# Building a nanobody interface on a PilT-domain protein

The target is a bacterial PilT protein domain protein; the chain used may be one domain of a longer protein. The binder is a nanobody of 114 residues. Every structure and every binding effect described here was computed, and none was measured in the laboratory.

Target sequence: MESMIAIDTNIIVRFITKDDELQYQQSLELFKNKNIFIPDTVILECEWVLRFAYKFKPLEICQAFRKVFGLPNVYLTN

Starting nanobody: QVQLVESGGGLVQAEGSLRLSCLVSGDTSIVIWMGWYRQAPGKQREFVARIYSGGVTNYADSVRGRFTISKDNSKKTLYLQMGSLQPEDTAVYYCRLYDFDDYWGQGTQVTVSS

Modelled complex:
């Protein structure tokens, strides 16, 4: 099954941080089973959340994004 | 390969204090957070405290105000300062590190007697 969904910031943040086990598992299921589109505005919002709510440094945010964007079923805007 | 080694557990009387340490060895490229979990006999492992790489902390309601999580990056060590200990805090305490891979220590026993 190859359906495409757009996802929001909370799904990405829960997947990156794994700080809420239930929401992490829900996010993981989407990343495992769906083709995921991440809009540019969602990427910007994720960066803002990680930087200001979690106090991550820019390098840490880049490395976290590299892990998500490197997944084979994740598509960015173009 | 990342390894976590806990220490500092032991027997302590109620209302006492104890500090747990977790030494991190091996190469990590990015640490999202480190934390402490505990498992009492016959119960499921439960979250205690977490510290993110940027210093933000979270605590379980049952320990908020009594326990303090901290880290010393130069010593590659995570700490849990436990105060006002009660018998219900008796458990094996586990260190956990998340860097997109999940690592657990082998645990250290904390026993609080009345």
């Amino acid at each position: 099954m190859e359906s495409m969904i757009a996802i929001d910031t909370n799904i990405i943040v829960r997947f990156i941080t794994k700080d809420d086990e239930l929401q992490y598992q829900q996010s993981l299921e989407l990343f495992k089973n769906k083709n995921i589109f991440i809009p540019d505005t969602v990427i910007l919002e994720c960066e803002w959340v990680l930087r200001f709510a979690y106090k991550f440094k820019p390098l840490e945010i880049c490395q976290a994004f590299r892990k998500v964007f490197g997944l084979p079923n994740v598509y960015l805007t173009n | 390969q990342v390894q976590l080694v806990e220490s500092g557990g032991g027997l302590v009387q109620a209302e006492g204090s104890l500090r747990l340490s977790c030494l991190v060895s091996g190469d990590t490229s990015i640490v999202i957070w480190m934390g402490w979990y505990r498992q009492a006999p016959g119960k499921q492992r439960e979250f205690v405290a977490r510290i993110y790489s940027g210093g933000v902390t979270n605590y379980a309601d049952s320990v908020r105000g009594r326990f303090t999580i901290s880290k010393d990056n130069s010593k590659k060590t995570l700490y849990l300062q436990m105060g006002s200990l009660q018998p219900e805090d008796t458990a094996v305490y586990y260190c956990r590190l998340y860097d997109f891979d999940d690592y657990w220590g082998q645990g250290t026993q904390v026993t609080v007697s009345s």

## The site and the starting contacts

The site on the target combined helices and loops. Helical residues Phe15, Ile16, Ala64 and Lys67 offered a largely greasy surface, with Glu60 and Gln63 beside it. Next to this lay a loop with Thr17 at its edge, followed by Lys18 and Asp19, and a second patch around Tyr54, Lys55 and Phe56.

All three binding loops of the nanobody took part. In CDR1, Ile30 lay against the target's Glu60 and Gln63, Ile32 touched Thr17, and Trp33 hydrogen-bonded to the backbone of Thr17. In CDR2, Arg50 and Tyr52 met Asp19, Tyr52 also covered Tyr54 and Phe56, Ser53 hydrogen-bonded to Glu60, and Val56 sat on Tyr54 and Lys55. In CDR3, Tyr98 covered Thr17 and Lys18, Phe100 filled the surface formed by Ile16, Ala64 and Lys67, and Asp102 made a salt bridge with Lys18. Arg96 placed its positive charge close to that same lysine.

## Residue 33 and the CDR3 loop

The first design paired W33F in CDR1 with D99N in CDR3. Trp33 had hydrogen-bonded to the backbone of the target's Thr17, while Asp99 had no steady contact with the target. The pair outperformed the starting nanobody in silico and became the template. Phe33 now lay against the target's Lys18, and the binder's Tyr52 moved its hydrogen bond from Asp19 to the backbone of Thr17. The smaller aromatic ring may have let the neighbouring side chains settle differently, but the two swaps were not separated, so neither can claim the gain.

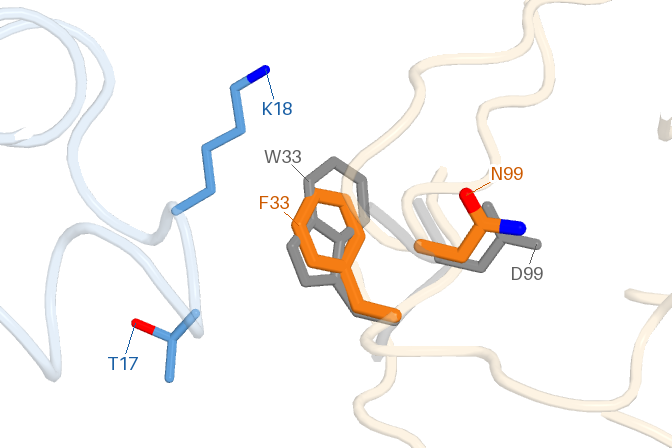
Close-up of W33F and D99N, with the old side chains in gray, the new ones in orange and the target's Thr17 and Lys18 in blue. Only one of the repeated predictions is pictured each time, with dashes for its possible hydrogen bonds; the text goes by what most predictions agree on, which may be fewer bonds.

The next design carried F100L in CDR3. Phe100 had been buried against the target's Phe15, Ile16, Ala64 and Lys67. This swap was predicted to be severely harmful, and the template stayed as it was. Leu100 kept only Ile16 and Lys67, and the binder's Arg96 lost a salt bridge with the target's Glu21. Leucine is greasy too, but it is smaller and has no aromatic ring, which probably left the surface less well covered.

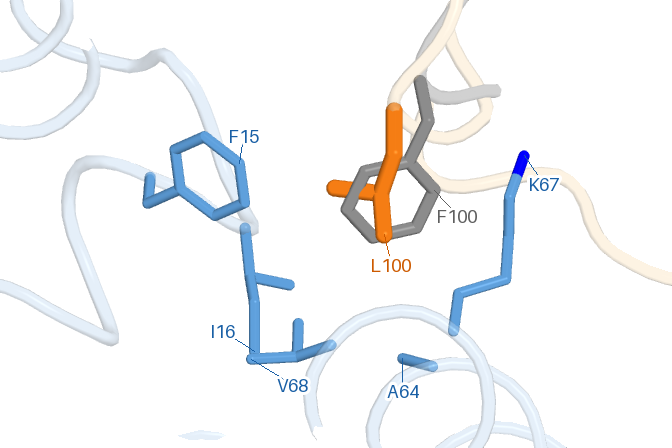
Close-up of F100L, with the target's Phe15, Ile16, Ala64, Lys67 and Val68.

R96N came next, also in CDR3. In the template, Arg96 sat near the target's Lys18, a like charge, while making a salt bridge with Glu21. The swap was predicted to be helpful, and Asn96 was carried forward. It made no steady contact of its own. Around it, the binder's Arg50 gained a hydrogen bond to the backbone of Lys18, Tyr98 gained one to the backbone of Phe15, and Phe100 reached Val68. Removing a positive charge from beside a lysine likely outweighed the lost salt bridge.

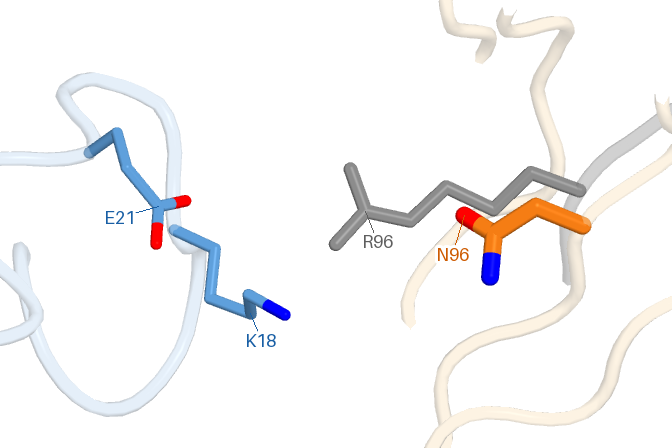
Close-up of R96N, with the target's Lys18 and Glu21.

## The helix face around Gln63 and Lys67

The design that followed made the I30L swap in CDR1, where Ile30 rested on the target's Gln63. It outperformed the template in silico, so Leu30 was kept. The new side chain still covered Gln63 and now touched Lys67 as well. Isoleucine and leucine are equally greasy and the same size but differently branched, so the gain plausibly came from shape, with leucine better able to lie along the carbon chain of the lysine.

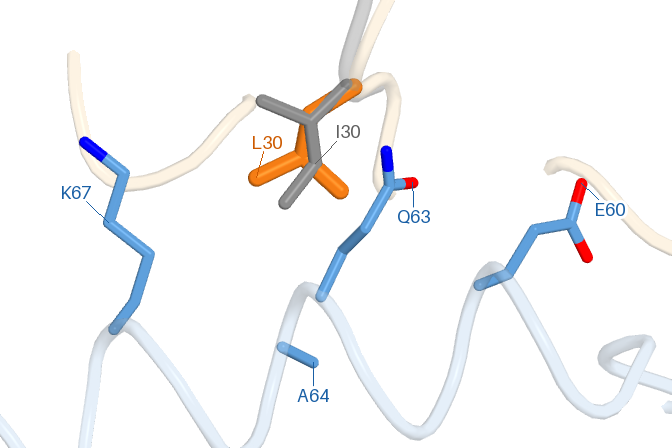
Close-up of I30L, with the target's Glu60, Gln63, Ala64 and Lys67.

Y98L then altered CDR3. Tyr98 had been hydrogen-bonding to the backbone of the target's Phe15 and lying over Lys18. The design fell far behind the template, which was retained. The model could not place Leu98 with confidence, so its contacts are unknown. Leucine offers neither an aromatic ring nor a hydroxyl, and the loss of one or both is the likely cause.

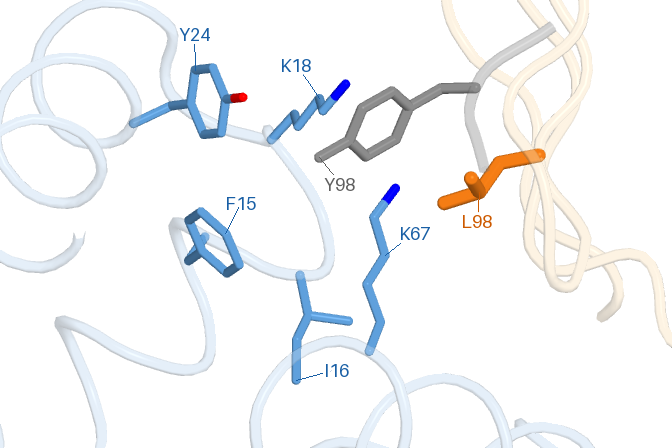
Close-up of Y98L, with the target's Phe15, Ile16, Lys18, Tyr24 and Lys67.

F100L was now tried again, on a template that had since gained Asn96 and Leu30. Here Phe100 touched the target's Phe15, Ile16, Ala64, Lys67 and Val68. This time the swap was predicted to be harmless, neither gaining nor losing ground, and Phe100 stayed. Leu100 again kept only Ile16 and Lys67, but the binder's Leu30 reached Ala64, and Asn99 formed hydrogen bonds to Lys67. Those new contacts may have made up for the smaller side chain. The cost of leucine at this position therefore seems to depend on its surroundings.

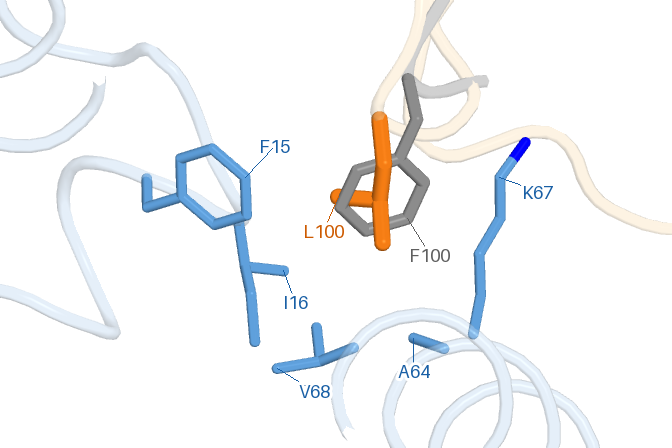
Close-up of F100L on the later template, with the target's Phe15, Ile16, Ala64, Lys67 and Val68.

## The edge of CDR1 and the CDR2 turn

The next design joined S29F in CDR1 with N99S in CDR3. The backbone of Ser29 had hydrogen-bonded to the target's Gln63, while Asn99 had no steady contact. Together they underperformed the template in silico and were dropped. Phe29 made only a faint contact with Gln63, and Ser99 made no steady one. A bulky ring may suit this edge poorly, but the contacts do not settle which swap did the damage.

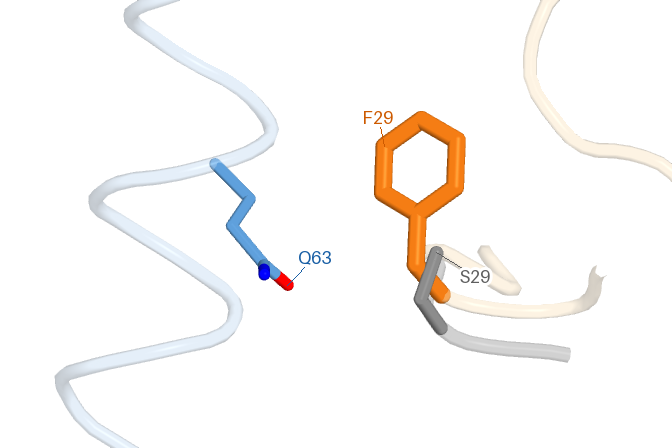
Close-up of S29F, with the target's Gln63.

S29T was then paired with G54A in CDR2. Ser29 held the same backbone hydrogen bond to the target's Gln63, and Gly54 just grazed Tyr54, Lys55 and Phe56. The pair was predicted to be strongly harmful, and the template stood. Thr29 had little hold on Gln63. Ala54 sat against the target's Lys55, while the binder's Tyr52 lost its contact with Phe56. The methyl group added at position 54 may have crowded this patch, though Thr29 changed at the same time and could share the blame.

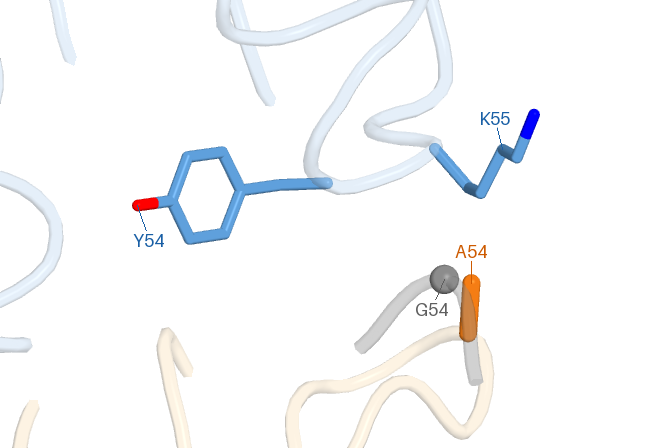
Close-up of G54A, with the target's Tyr54 and Lys55.

V31I followed in CDR1, at a position with no steady target contact. The swap was predicted to be harmless, level with the template, and was not adopted. Ile31 also made no steady contact, which fits the flat result: one greasy side chain replaced another away from the interface.

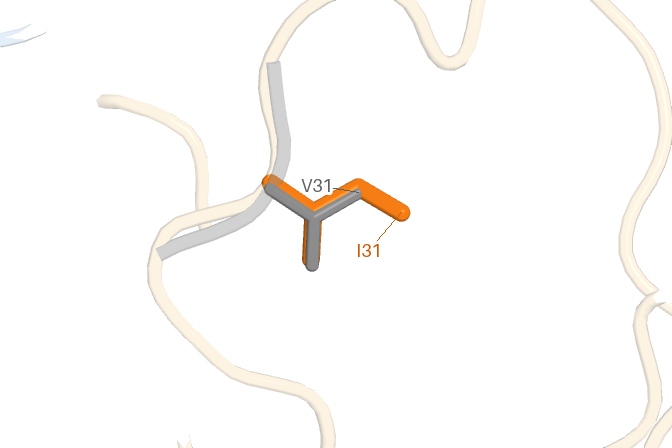
Close-up of V31I, where no target residue is close enough to be drawn.

S29A tested position 29 by itself, again starting from the backbone hydrogen bond to the target's Gln63. It performed about as well as the template, and Ser29 was kept. Ala29 barely reached Gln63, and the binder's Arg50 lost its hydrogen bond to the backbone of Lys18. Neither bond, then, looks essential to the prediction, and losing the one at Gln63 is not enough to explain the two earlier pairs that changed Ser29.

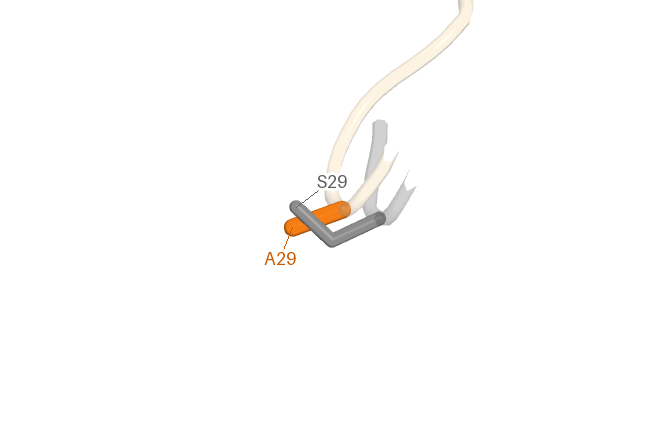
Close-up of S29A, where no target residue is close enough to be drawn.

## The Thr17–Asp19 loop and its surroundings

The next design combined R50K in CDR2 with Y98N in CDR3. Arg50 had hydrogen-bonded to the backbone of the target's Lys18; Tyr98 had bonded to the backbone of Phe15 and covered Lys18. The pair was predicted to be harmful and went no further. Lys50 hydrogen-bonded to the backbones of both Thr17 and Lys18, whereas Asn98 had only a slight contact with Lys18. The small polar side chain at 98 is the likelier weakness, since the lysine kept its role, but the swaps were not tested apart.

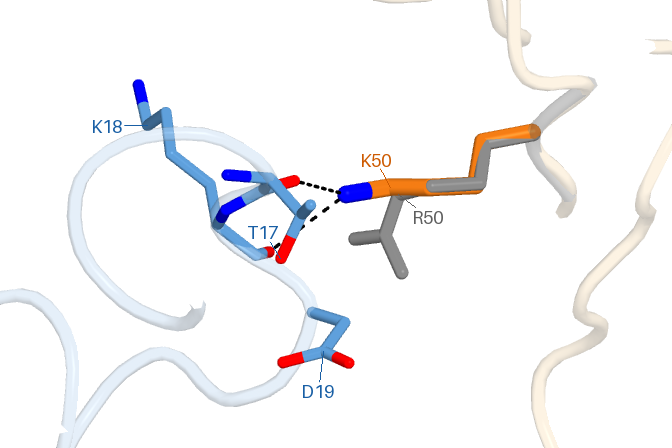
Close-up of R50K, with the target's Thr17, Lys18 and Asp19.

F33V and F100E were then introduced together. Phe33 had covered the target's Thr17 and Lys18, and Phe100 had covered Phe15, Ile16, Ala64, Lys67 and Val68. The design did far worse than the template, which was unchanged. Neither new side chain could be placed with confidence. Two aromatic rings were gone, and a negative charge now faced a mostly greasy surface, a likely penalty, though the pair does not show how the harm was divided.

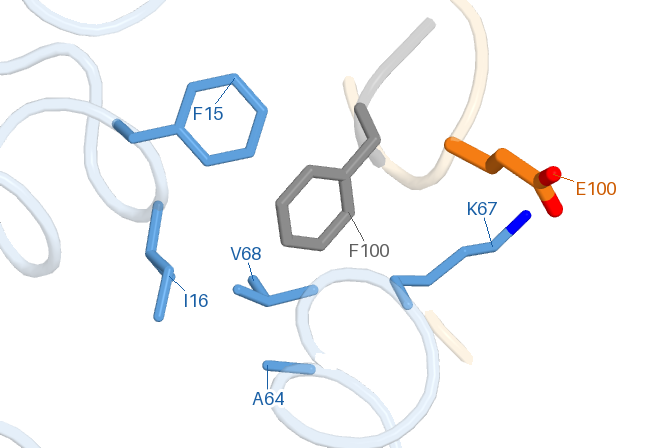
Close-up of F100E, laid onto the earlier design's pose, with the target's Phe15, Ile16, Ala64, Lys67 and Val68.

Y98T returned to the tyrosine that bonded to the backbone of the target's Phe15 and lay over Lys18. The swap was predicted to be severely harmful, and Tyr98 remained. Thr98 had no confident placement. Threonine keeps a hydroxyl but is small and lacks the ring, so a hydroxyl alone apparently cannot stand in for tyrosine here.

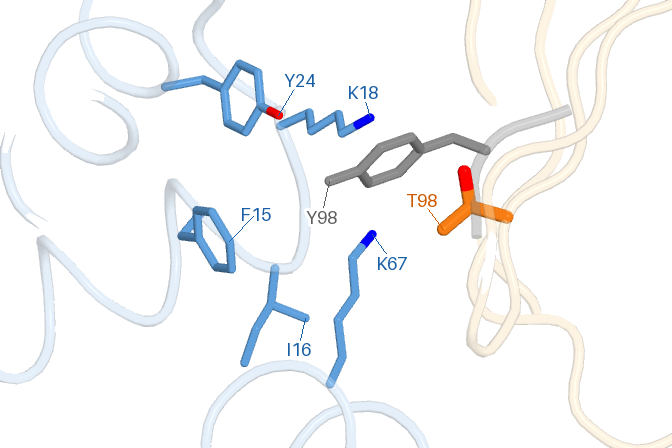
Close-up of Y98T, with the target's Phe15, Ile16, Lys18, Tyr24 and Lys67.

Y52F moved to CDR2, where Tyr52 hydrogen-bonded to the backbone of the target's Thr17 and lay against Thr17, Tyr54 and Phe56. The result was a tie with the template, and Tyr52 was kept. Phe52 held all three packing contacts and added Asp19, while the binder's Tyr98 lost its hydrogen bond to the backbone of Phe15. The aromatic ring seems to matter more at position 52 than the hydroxyl.

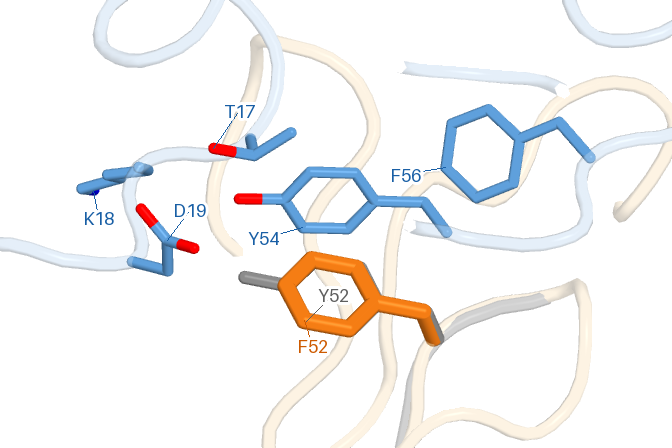
Close-up of Y52F, with the target's Thr17, Lys18, Asp19, Tyr54 and Phe56.

## The greasy helix surface and the Tyr54–Phe56 patch

F100D put an acid, on its own, where Phe100 had covered the target's Phe15, Ile16, Ala64, Lys67 and Val68. It underperformed the template by a wide margin and was set aside. Asp100 only grazed Gln63 and Lys67, and the binder's Leu30 and Ile32 lost their contacts with Lys67 and Ile16. A short charged side chain cannot cover a greasy surface, and the nearby lysine evidently did not make up for that.

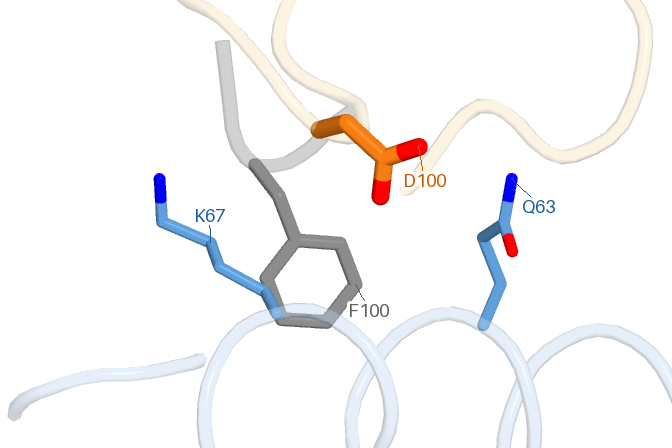
Close-up of F100D, with the old binder laid onto the new pose, and the target's Gln63 and Lys67.

F33T removed the ring that lay on the target's Thr17 and Lys18. The swap was predicted to be harmful, and Phe33 stayed. Thr33 had scant contact with Thr17, and the binder's Arg50 and Tyr52 lost their hydrogen bonds to the backbones of Lys18 and Thr17. Each of those bonds had vanished in an earlier design without cost, so the missing aromatic surface is the likelier reason.

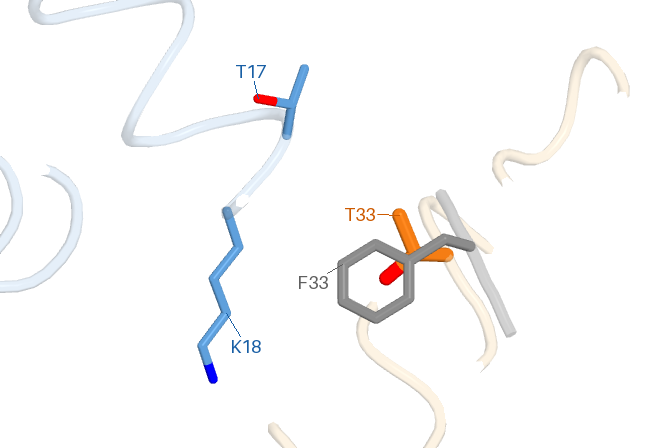
Close-up of F33T, with the target's Thr17 and Lys18.

Y52T and V56I changed CDR2 together. Tyr52 had bonded to the backbone of the target's Thr17 and covered Thr17, Tyr54 and Phe56; Val56 had rested on Tyr54 and Lys55. The pair was predicted to be strongly harmful, leaving the template in place. Neither new residue was confidently placed. Since Phe52 had been harmless, losing the ring at 52 is a reasonable suspect, but the share due to Ile56 is unknown.

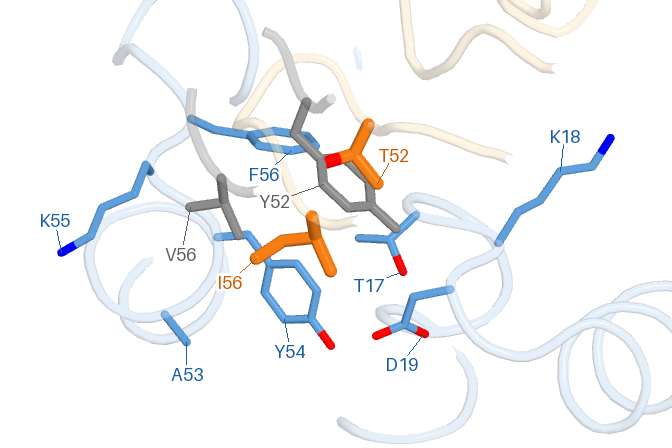
Close-up of Y52T and V56I, with the target's Thr17, Lys18, Asp19, Ala53, Tyr54, Lys55 and Phe56.

## The final interface

The best design overall carried I30L, W33F, R96N and D99N. It was predicted to be far better than the starting nanobody, with moderate confidence in its modelled interface.

Final nanobody: QVQLVESGGGLVQAEGSLRLSCLVSGDTSLVIFMGWYRQAPGKQREFVARIYSGGVTNYADSVRGRFTISKDNSKKTLYLQMGSLQPEDTAVYYCNLYNFDDYWGQGTQVTVSS

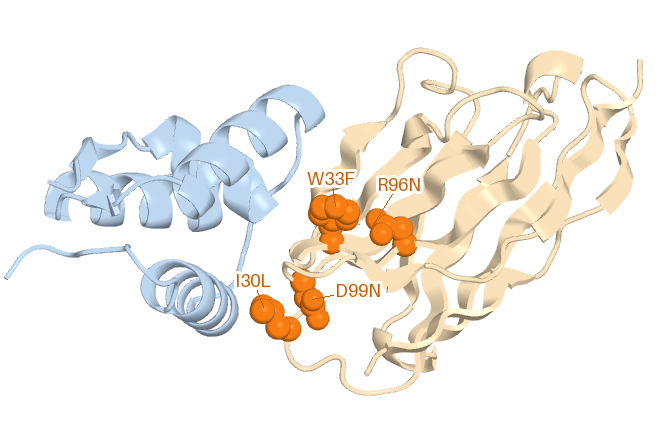
The whole final complex, with the target in pale blue, the binder in pale orange and the side chains that differ from the start as orange spheres.

## What this target wants from a binder

The predictions favor aromatic side chains at four binder positions. Position 98 is the strictest: tyrosine was best, leucine and threonine were each severely harmful, and asparagine appeared only in a harmful pair. Position 100 favors phenylalanine over the target's greasy helix surface. Leucine was costly on one template and harmless on a later one, while aspartate was severely harmful alone. Position 33 favors phenylalanine over threonine, but its advantage over tryptophan was never separated from D99N. Position 52 appears to need a ring, with or without the hydroxyl.

Leucine is favored over isoleucine at position 30, where it meets Gln63 and Lys67. At position 96, beside the target's Lys18, an uncharged asparagine is favored over arginine. The binder's Asp102 offers that lysine an opposite charge, and Ser53 hydrogen-bonds to Glu60; both are sensible to keep, though neither was tested.

The predictions advise against acids at position 100 and small side chains at 33 or 98. Changes at 54 and 56 call for caution, because they were seen only within harmful pairs. Positions 29 and 31 seem to offer little: alanine at 29 and isoleucine at 31 were both harmless, and neither brought a gain.